Nanobody variants against a ParE toxin

The target was the ParE toxin of a type II toxin-antitoxin system, parDE, from Alphaproteobacteria.

Target sequence: MAKLIVSPQAELDTATIVAMLTDTAGTSVAERYRRDFEELFERFTKFPTSGSPRRSLSRYARIGVVAPYVVIYEHRGETVRIVRVLDGRRNITRKLVRE

Starting nanobody, numbered sequentially along the chain rather than by an antibody scheme: QVQLVESGGGLVQAGGSLRLSCAASGRTDSIDAMGWFRQAPGKERDIVAAISINGGGAYYADSVKGRFTISRDNAKNTVYLQMNSLKPEDTAVYYCNANISSSDDGIDSSSWGQGTQVTVSS

A model of the two together, with the target as the first chain:
């Protein structure tokens, strides 16, 4: 299994998504998303190459999905680092255009 | 490019209250969310509370729900953590962190403060 590192940015992303969902859709829905994110992160430790490559972000970047959210992670060696969790319905590519 | 300074920690008896502050400076217009984390001796750093700068709700860890309140003052670029009904288990160094949503500094860009000690005596 790969080592999981959740960046502070991804922790804040996830926390604020859960807060927004609690407010707009209720606690039950928000908790389901929180568990789904955790399960997806754990799945990446077991299957680090399961996410789709996204070379436009970086050489090691990959994408997983908890719809409508996109989980951006990097797989390097035996480490999976969760980088961001963003709403995929928005102009995510503008925010993620590197350089 | 974002600097964070925590303050307001201290020693307090169980059941007491403290208010932490996290003042942000620098490129604060790119801050999208701020949150509080804490680290007790020998433990990993855990998220405590988070707030979106652009509206939305606040997040609280289960261990602090109903006792802690996160709030913000956009005019001062400052986030507060009001901690009530403090327990010895809340003893930790509290750290502030900011998420920068539109920075070109990289996907994993974030900023930490130096931390402020909170000690709750029984």
């Amino acid at each position: 299994m790969a080592k999981l590192i959740v960046s502070p940015q991804a922790e804040l992303d996830t926390a604020t998504i859960v807060a927004m969902l609690t407010d707009t859709a209720g606690t039950s829905v928000a908790e389901r998303y929180r568990r789904d994110f955790e399960e997806l992160f754990e799945r990446f430790t077991k299957f680090p190459t399961s996410g789709s490559p996204r070379r436009s972000l970086s050489r090691y970047a990959r994408i997983g999905v908890v719809a409508p959210y996109v989980v951006i992670y990097e797989h390097r060696g035996e480490t999976v680092r969760i980088v961001r969790v963003l709403d995929g319905r928005r102009n995510i590519t503008r925010k993620l255009v590197r350089e | 490019q974002v600097q964070l300074v925590e303050s307001g920690g201290g020693l307090v008896q169980a059941g007491g209250s403290l208010r932490l502050s996290c003042a942000a400076s620098g490129r604060t217009d790119s801050i999208d969310a701020m949150g509080w984390f804490r680290q007790a001796p020998g433990k990993e750093r855990d998220i405590v509370a988070a707030i979106s700068i652009n509206g939305g709700g606040a997040y609280y860890a289960d261990s602090v729900k109903g006792r802690f309140t996160i709030s913000r003052d956009n005019a001062k670029n400052t986030v507060y953590l009001q901690m009530n009904s403090l327990k010895p288990e809340d003893t930790a160094v509290y750290y502030c962190n900011a998420n920068i949503s539109s920075s070109d500094d990289g996907i994993d860009s974030s900023s930490w403060g130096q931390g402020t000690q909170v000690t709750v005596s029984s």

All structures and outcomes here were computed, and none was confirmed by experiment.

The first variant changed the binder from G to P at position 35 and from Y to D at position 59, and the modelled interface deteriorated sharply. In the starting design, which remained the reference, G35 in CDR1 grazed target L12 and Y59 in CDR2 rested against target A15. The variant could not be placed reliably on the target. Proline may have strained the strand, or aspartate may have suited the nonpolar contact poorly, but the two effects could not be separated.

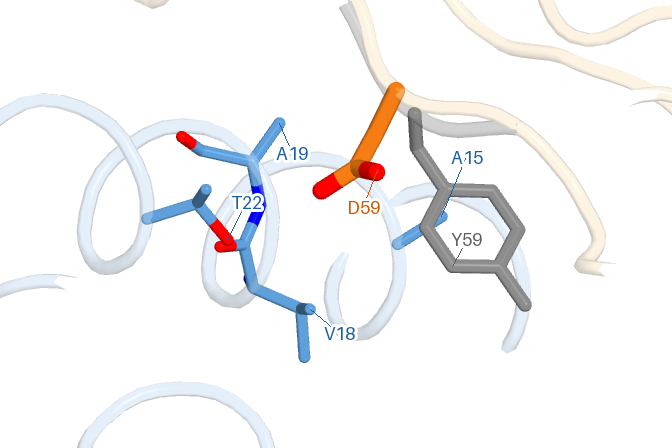
Y to D at position 59, laid onto the earlier pose near target A15, V18, A19 and T22, with the old side chain gray, the new one orange and target residues blue. The close-ups each come from a single predicted structure, whose polar contacts are dashed; some don't hold up in repeat predictions, and the text doesn't count them.

Y to P at position 59, made alone, was predicted to weaken binding. Proline kept the contact with target A15 and added A19, while the backbone of binder I100 gained a hydrogen bond to target R84. These contacts did not explain the decline, though losing the broad aromatic ring or constraining the backbone may have contributed.

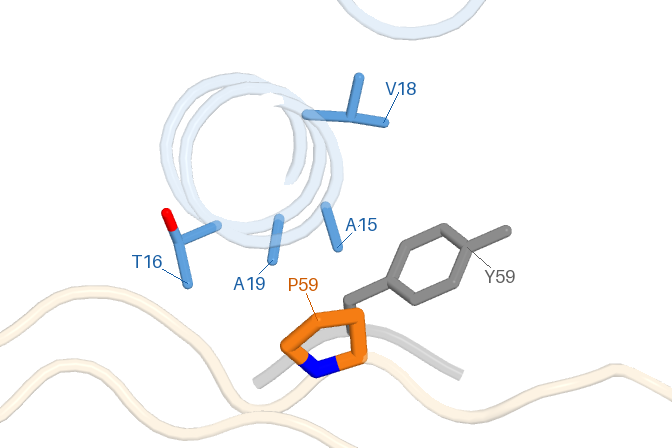
Y to P at position 59, with target A15, T16, V18 and A19.

With D to K at position 104, in CDR3, the modelled interface was essentially unchanged. Neither side chain made lasting contact with the target, which probably explained why reversing the charge mattered so little.

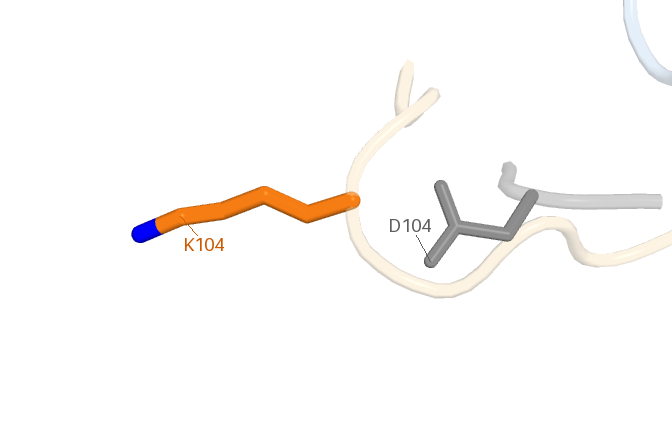
D to K at position 104, with the old binder laid onto the new pose and no target residue close enough to draw.

D to S at the same position also left predicted binding about level. The small, neutral serine only brushed target K95, so removing the negative charge brought no evident benefit in this design.

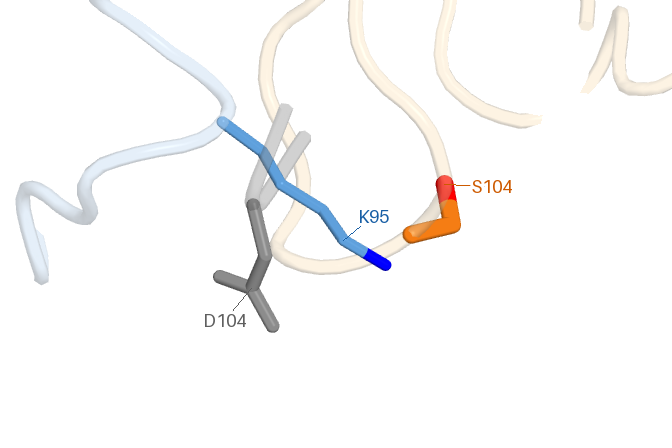
D to S at position 104 beside target K95, with the old binder laid onto the new pose.

Pairing I to N at position 51 with S to N at position 109 made no appreciable difference to the modelled interface. In CDR2, N51 skimmed target T16 just as isoleucine had. In CDR3, N109 came into faint contact with target Q9 and E99, where serine had held no partner. Both positions appeared to lie at the margin of the site.

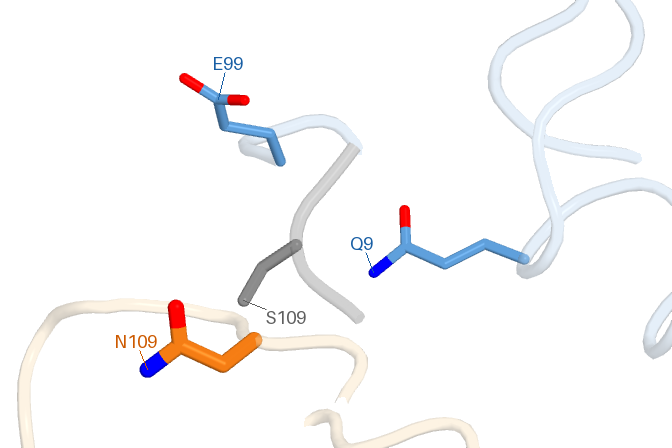
S to N at position 109, with target Q9 and E99.

Predicted binding held steady after D to M at position 32. This CDR1 residue had no persistent partner on the target in either form, so the hydrophobic methionine apparently found nothing to cover. Binder I107 picked up a contact with target K95, to no net effect.

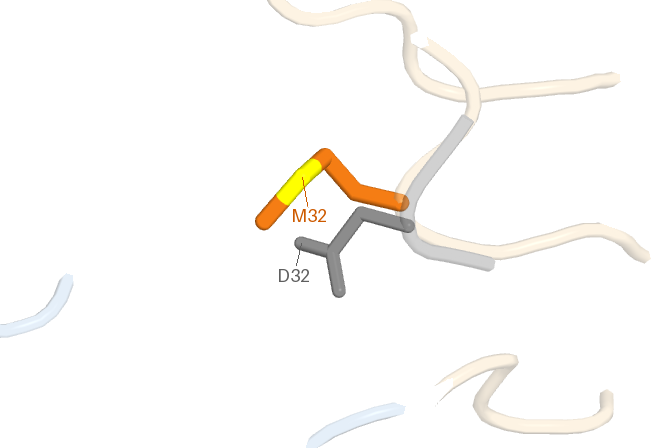
D to M at position 32, with the old binder laid onto the new pose and no target residue within drawing range.

I to L at position 107 was likewise neutral in the prediction. The CDR3 isoleucine had lain against target R84, whereas leucine only grazed R98, and binder I47 in the framework gained a contact with target E11. The isoleucine's contact with R84 seemed dispensable at this stage.

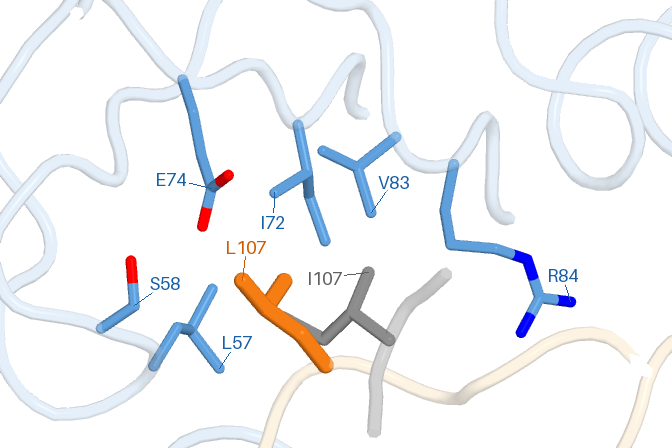
I to L at position 107, with target L57, S58, I72, E74, V83 and R84.

The modelled interface deteriorated with N to D at position 99. This CDR3 asparagine had hydrogen-bonded to the backbone of target Q9 and to D13, while lying against Q9 and L12. Aspartate kept the L12 contact and formed a salt bridge with target R84, but it lost those hydrogen bonds and put a negative charge beside D13. An amide can donate hydrogen bonds and a carboxylate cannot, so the lost bonds and the repulsion probably outweighed the salt bridge.

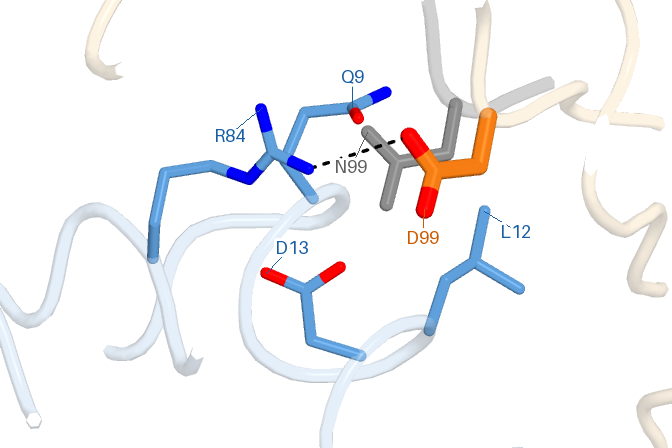
N to D at position 99, with target Q9, L12, D13 and R84.

M to V at position 34 was predicted to strengthen binding, and this variant became the reference. Both side chains at this CDR1 position had only marginal contact with target L12, and the one gain, between binder I47 and target E11, had also appeared in variants that did not improve. The contacts therefore offered little explanation. Position 34 usually points into a nanobody's core, so valine may have acted indirectly by settling the nearby strand and loop.

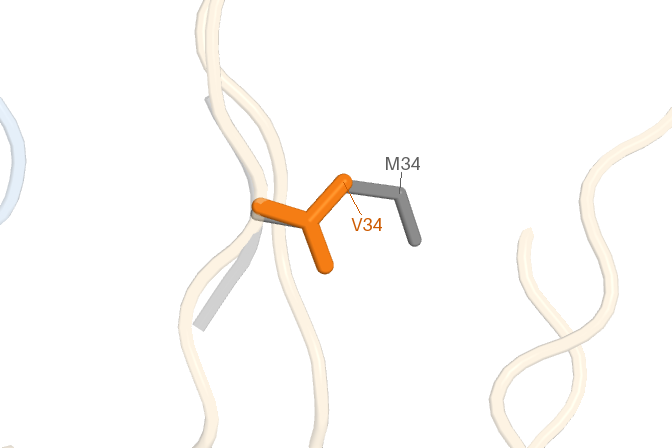
M to V at position 34, with no target residue near enough to be drawn.

Y to L at position 59 weakened predicted binding. In the new reference, the tyrosine lay against target A15, V18 and R34 and hydrogen-bonded to that arginine. Leucine retained A15 and V18 but lost R34 entirely. Together with the proline result, this suggested that a nonpolar side chain alone was insufficient here, and that the reach of the ring or its hydroxyl mattered.

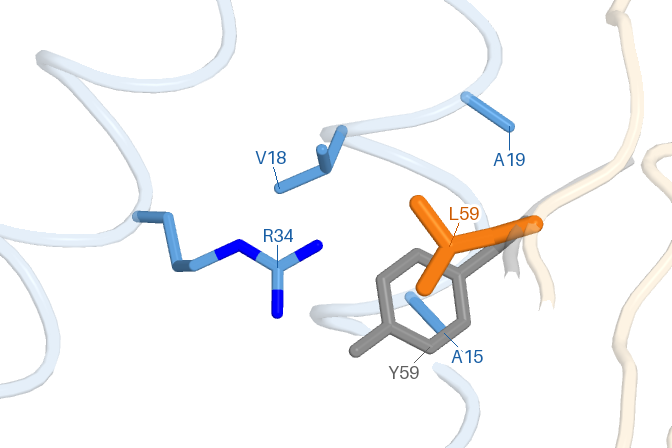
Y to L at position 59, with target A15, V18, A19 and R34.

The next variant combined N to L at position 97 with D to Y at position 108, both in CDR3, and the modelled interface improved. N97 had only skimmed target P8 and L12, whereas leucine settled against both. D108 had lacked a regular partner, whereas tyrosine lay across target L57, E74 and V83. The binder also moved on the target: its D104 and I107 reached L57, the backbone of its G106 hydrogen-bonded to R84, and its I47 left L12. Each mutation plausibly covered nonpolar surface that a polar residue had left unused, but neither was tested alone. Both were carried into the new reference.

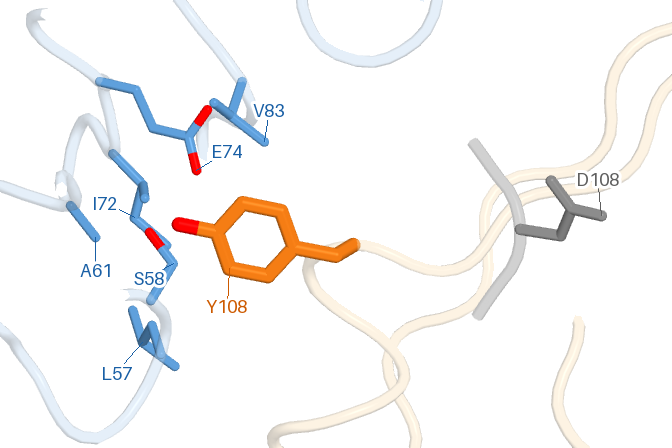
D to Y at position 108 among target L57, S58, A61, I72, E74 and V83, with the old binder laid onto the new pose.

A to N at position 50, in CDR2, was predicted to weaken binding. Alanine had sat lightly against target L12, A15 and T16. Asparagine pressed on L12 and hydrogen-bonded to T16, and binder G56 gained a backbone hydrogen bond with target M20. However, binder D104 lost target L57 and binder S110 lost target Q9. The larger side chain may have nudged the binder enough to loosen CDR3, at a cost the new bonds did not repay.

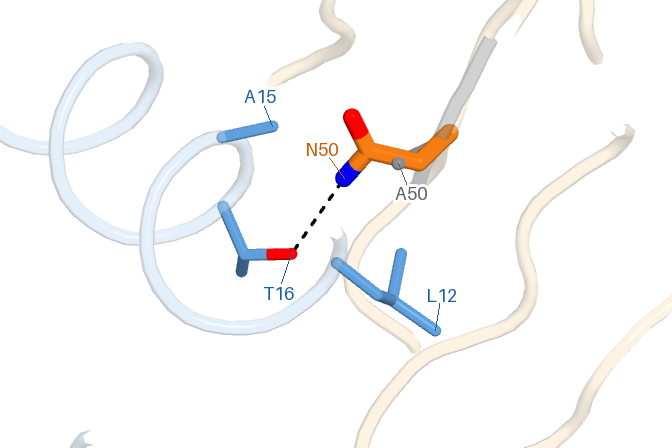
A to N at position 50, with target L12, A15 and T16.

When A to Y at position 33 was made together with Y to A at position 108, the modelled interface deteriorated. In CDR1, A33 had contacted target L12, while the bulkier tyrosine met T16 instead. A108 gave up target L57, E74 and V83 and only brushed R98 and E99. The binder was repositioned, bringing its D46 near the like charge of target E11 and breaking the contacts of its N99 with Q9, D104 with L57 and G106 with R84. Either added bulk at 33 or the missing ring at 108 could have been responsible.

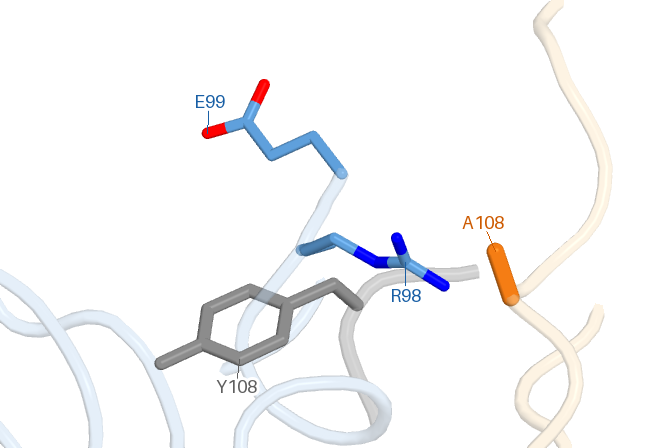
Y to A at position 108 near target R98 and E99, with the old binder laid onto the new pose.

R to H at position 27 had no clear effect on predicted binding. Neither residue at this CDR1 position engaged the target consistently, and the reference was kept.

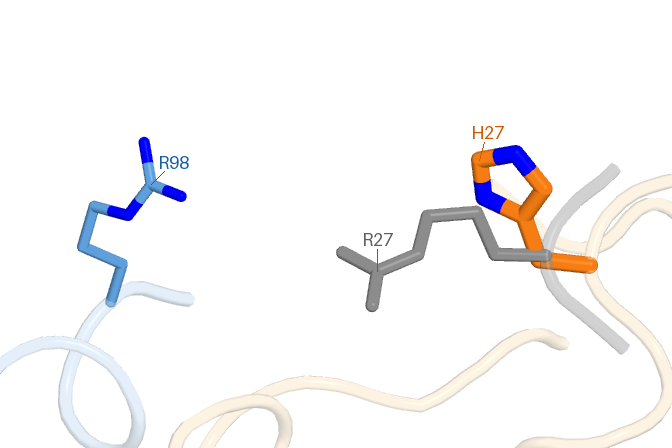
R to H at position 27, with target R98.

The modelled interface improved with D to L at position 104, which was carried forward. Aspartate had rested against target L57, whereas leucine lay on I92 and L96, a hydrophobic patch on a helix. The loop's other contacts changed too: binder S101 gained a hydrogen bond to target R84, G106 lost its own, and I107 left target L57 and I72. Lysine and serine had made no difference here, which suggested that the benefit came from nonpolar contact more than from removing the acid, although they had been tried in an earlier reference.

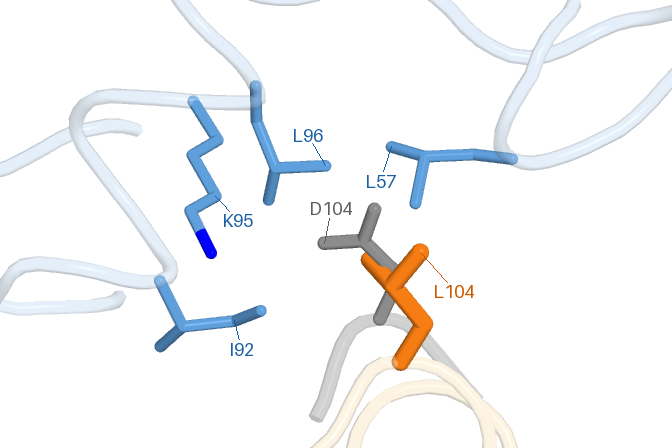
D to L at position 104, with target L57, I92, K95 and L96.

I to L at position 100, combined with I to E at position 107, was predicted to weaken binding. Both CDR3 isoleucines had hydrogen-bonded to target R84 through their backbones, and I107 had also lain against L86. L100 lost regular contact with the target, and E107 merely grazed K95. As the binder shifted, its N99 and S101 also lost R84 and its L104 lost I92. Since backbone bonds were among the losses, the side chains may have been holding the loop in shape, but neither mutation could be singled out.

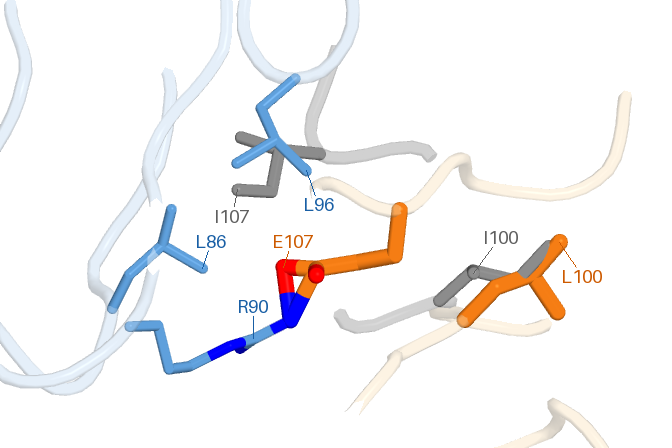
I to L at position 100 and I to E at position 107 near target L86, R90 and L96, with the old binder laid onto the new pose.

The best design overall carried M to V at position 34, N to L at position 97, D to L at position 104 and D to Y at position 108. It was predicted to bind far more strongly than the starting nanobody, and its interface was modelled with confidence.

Final sequence: QVQLVESGGGLVQAGGSLRLSCAASGRTDSIDAVGWFRQAPGKERDIVAAISINGGGAYYADSVKGRFTISRDNAKNTVYLQMNSLKPEDTAVYYCLANISSSLDGIYSSSWGQGTQVTVSS

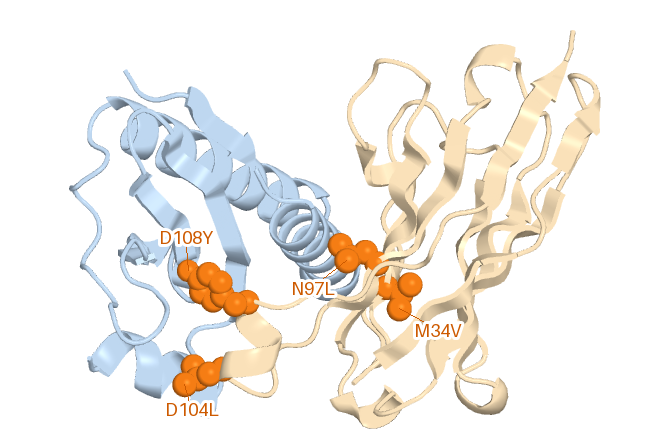
The whole final complex, with the target pale blue, the binder pale orange and side chains that differ from the start as orange spheres.

Along the target helix running through P8 to A15, the predictions favored nonpolar cover combined with well-placed hydrogen bonds. Binder A33, F37, L97 and W112 covered target P8 and L12, and S110 hydrogen-bonded to Q9. Position 99 did better with a neutral amide that could bond to the Q9 backbone and D13. Tyrosine was preferred at 59, beside target A15, and alanine at 50, while valine at 34 helped with hardly any direct contact.

On the neighboring surface, the predictions favored a CDR3 with large nonpolar or aromatic side chains: leucine at 104 on target I92 and L96, isoleucine at 107 on L86 and, as part of a paired change, tyrosine at 108 on L57 and V83, hydrogen-bonded to E74. Target R84 was held by binder S101 and the backbones of I100 and I107, and binder D32 formed a salt bridge with target R90 in the final model.

The predictions argued against an acid at binder position 99, proline or leucine at 59, and asparagine at 50. Proline at 35 with aspartate at 59, tyrosine at 33 with alanine at 108, and leucine at 100 with glutamate at 107 were unfavorable as pairs. A new salt bridge or hydrogen bond did not pay off when it came at the expense of established CDR3 contacts.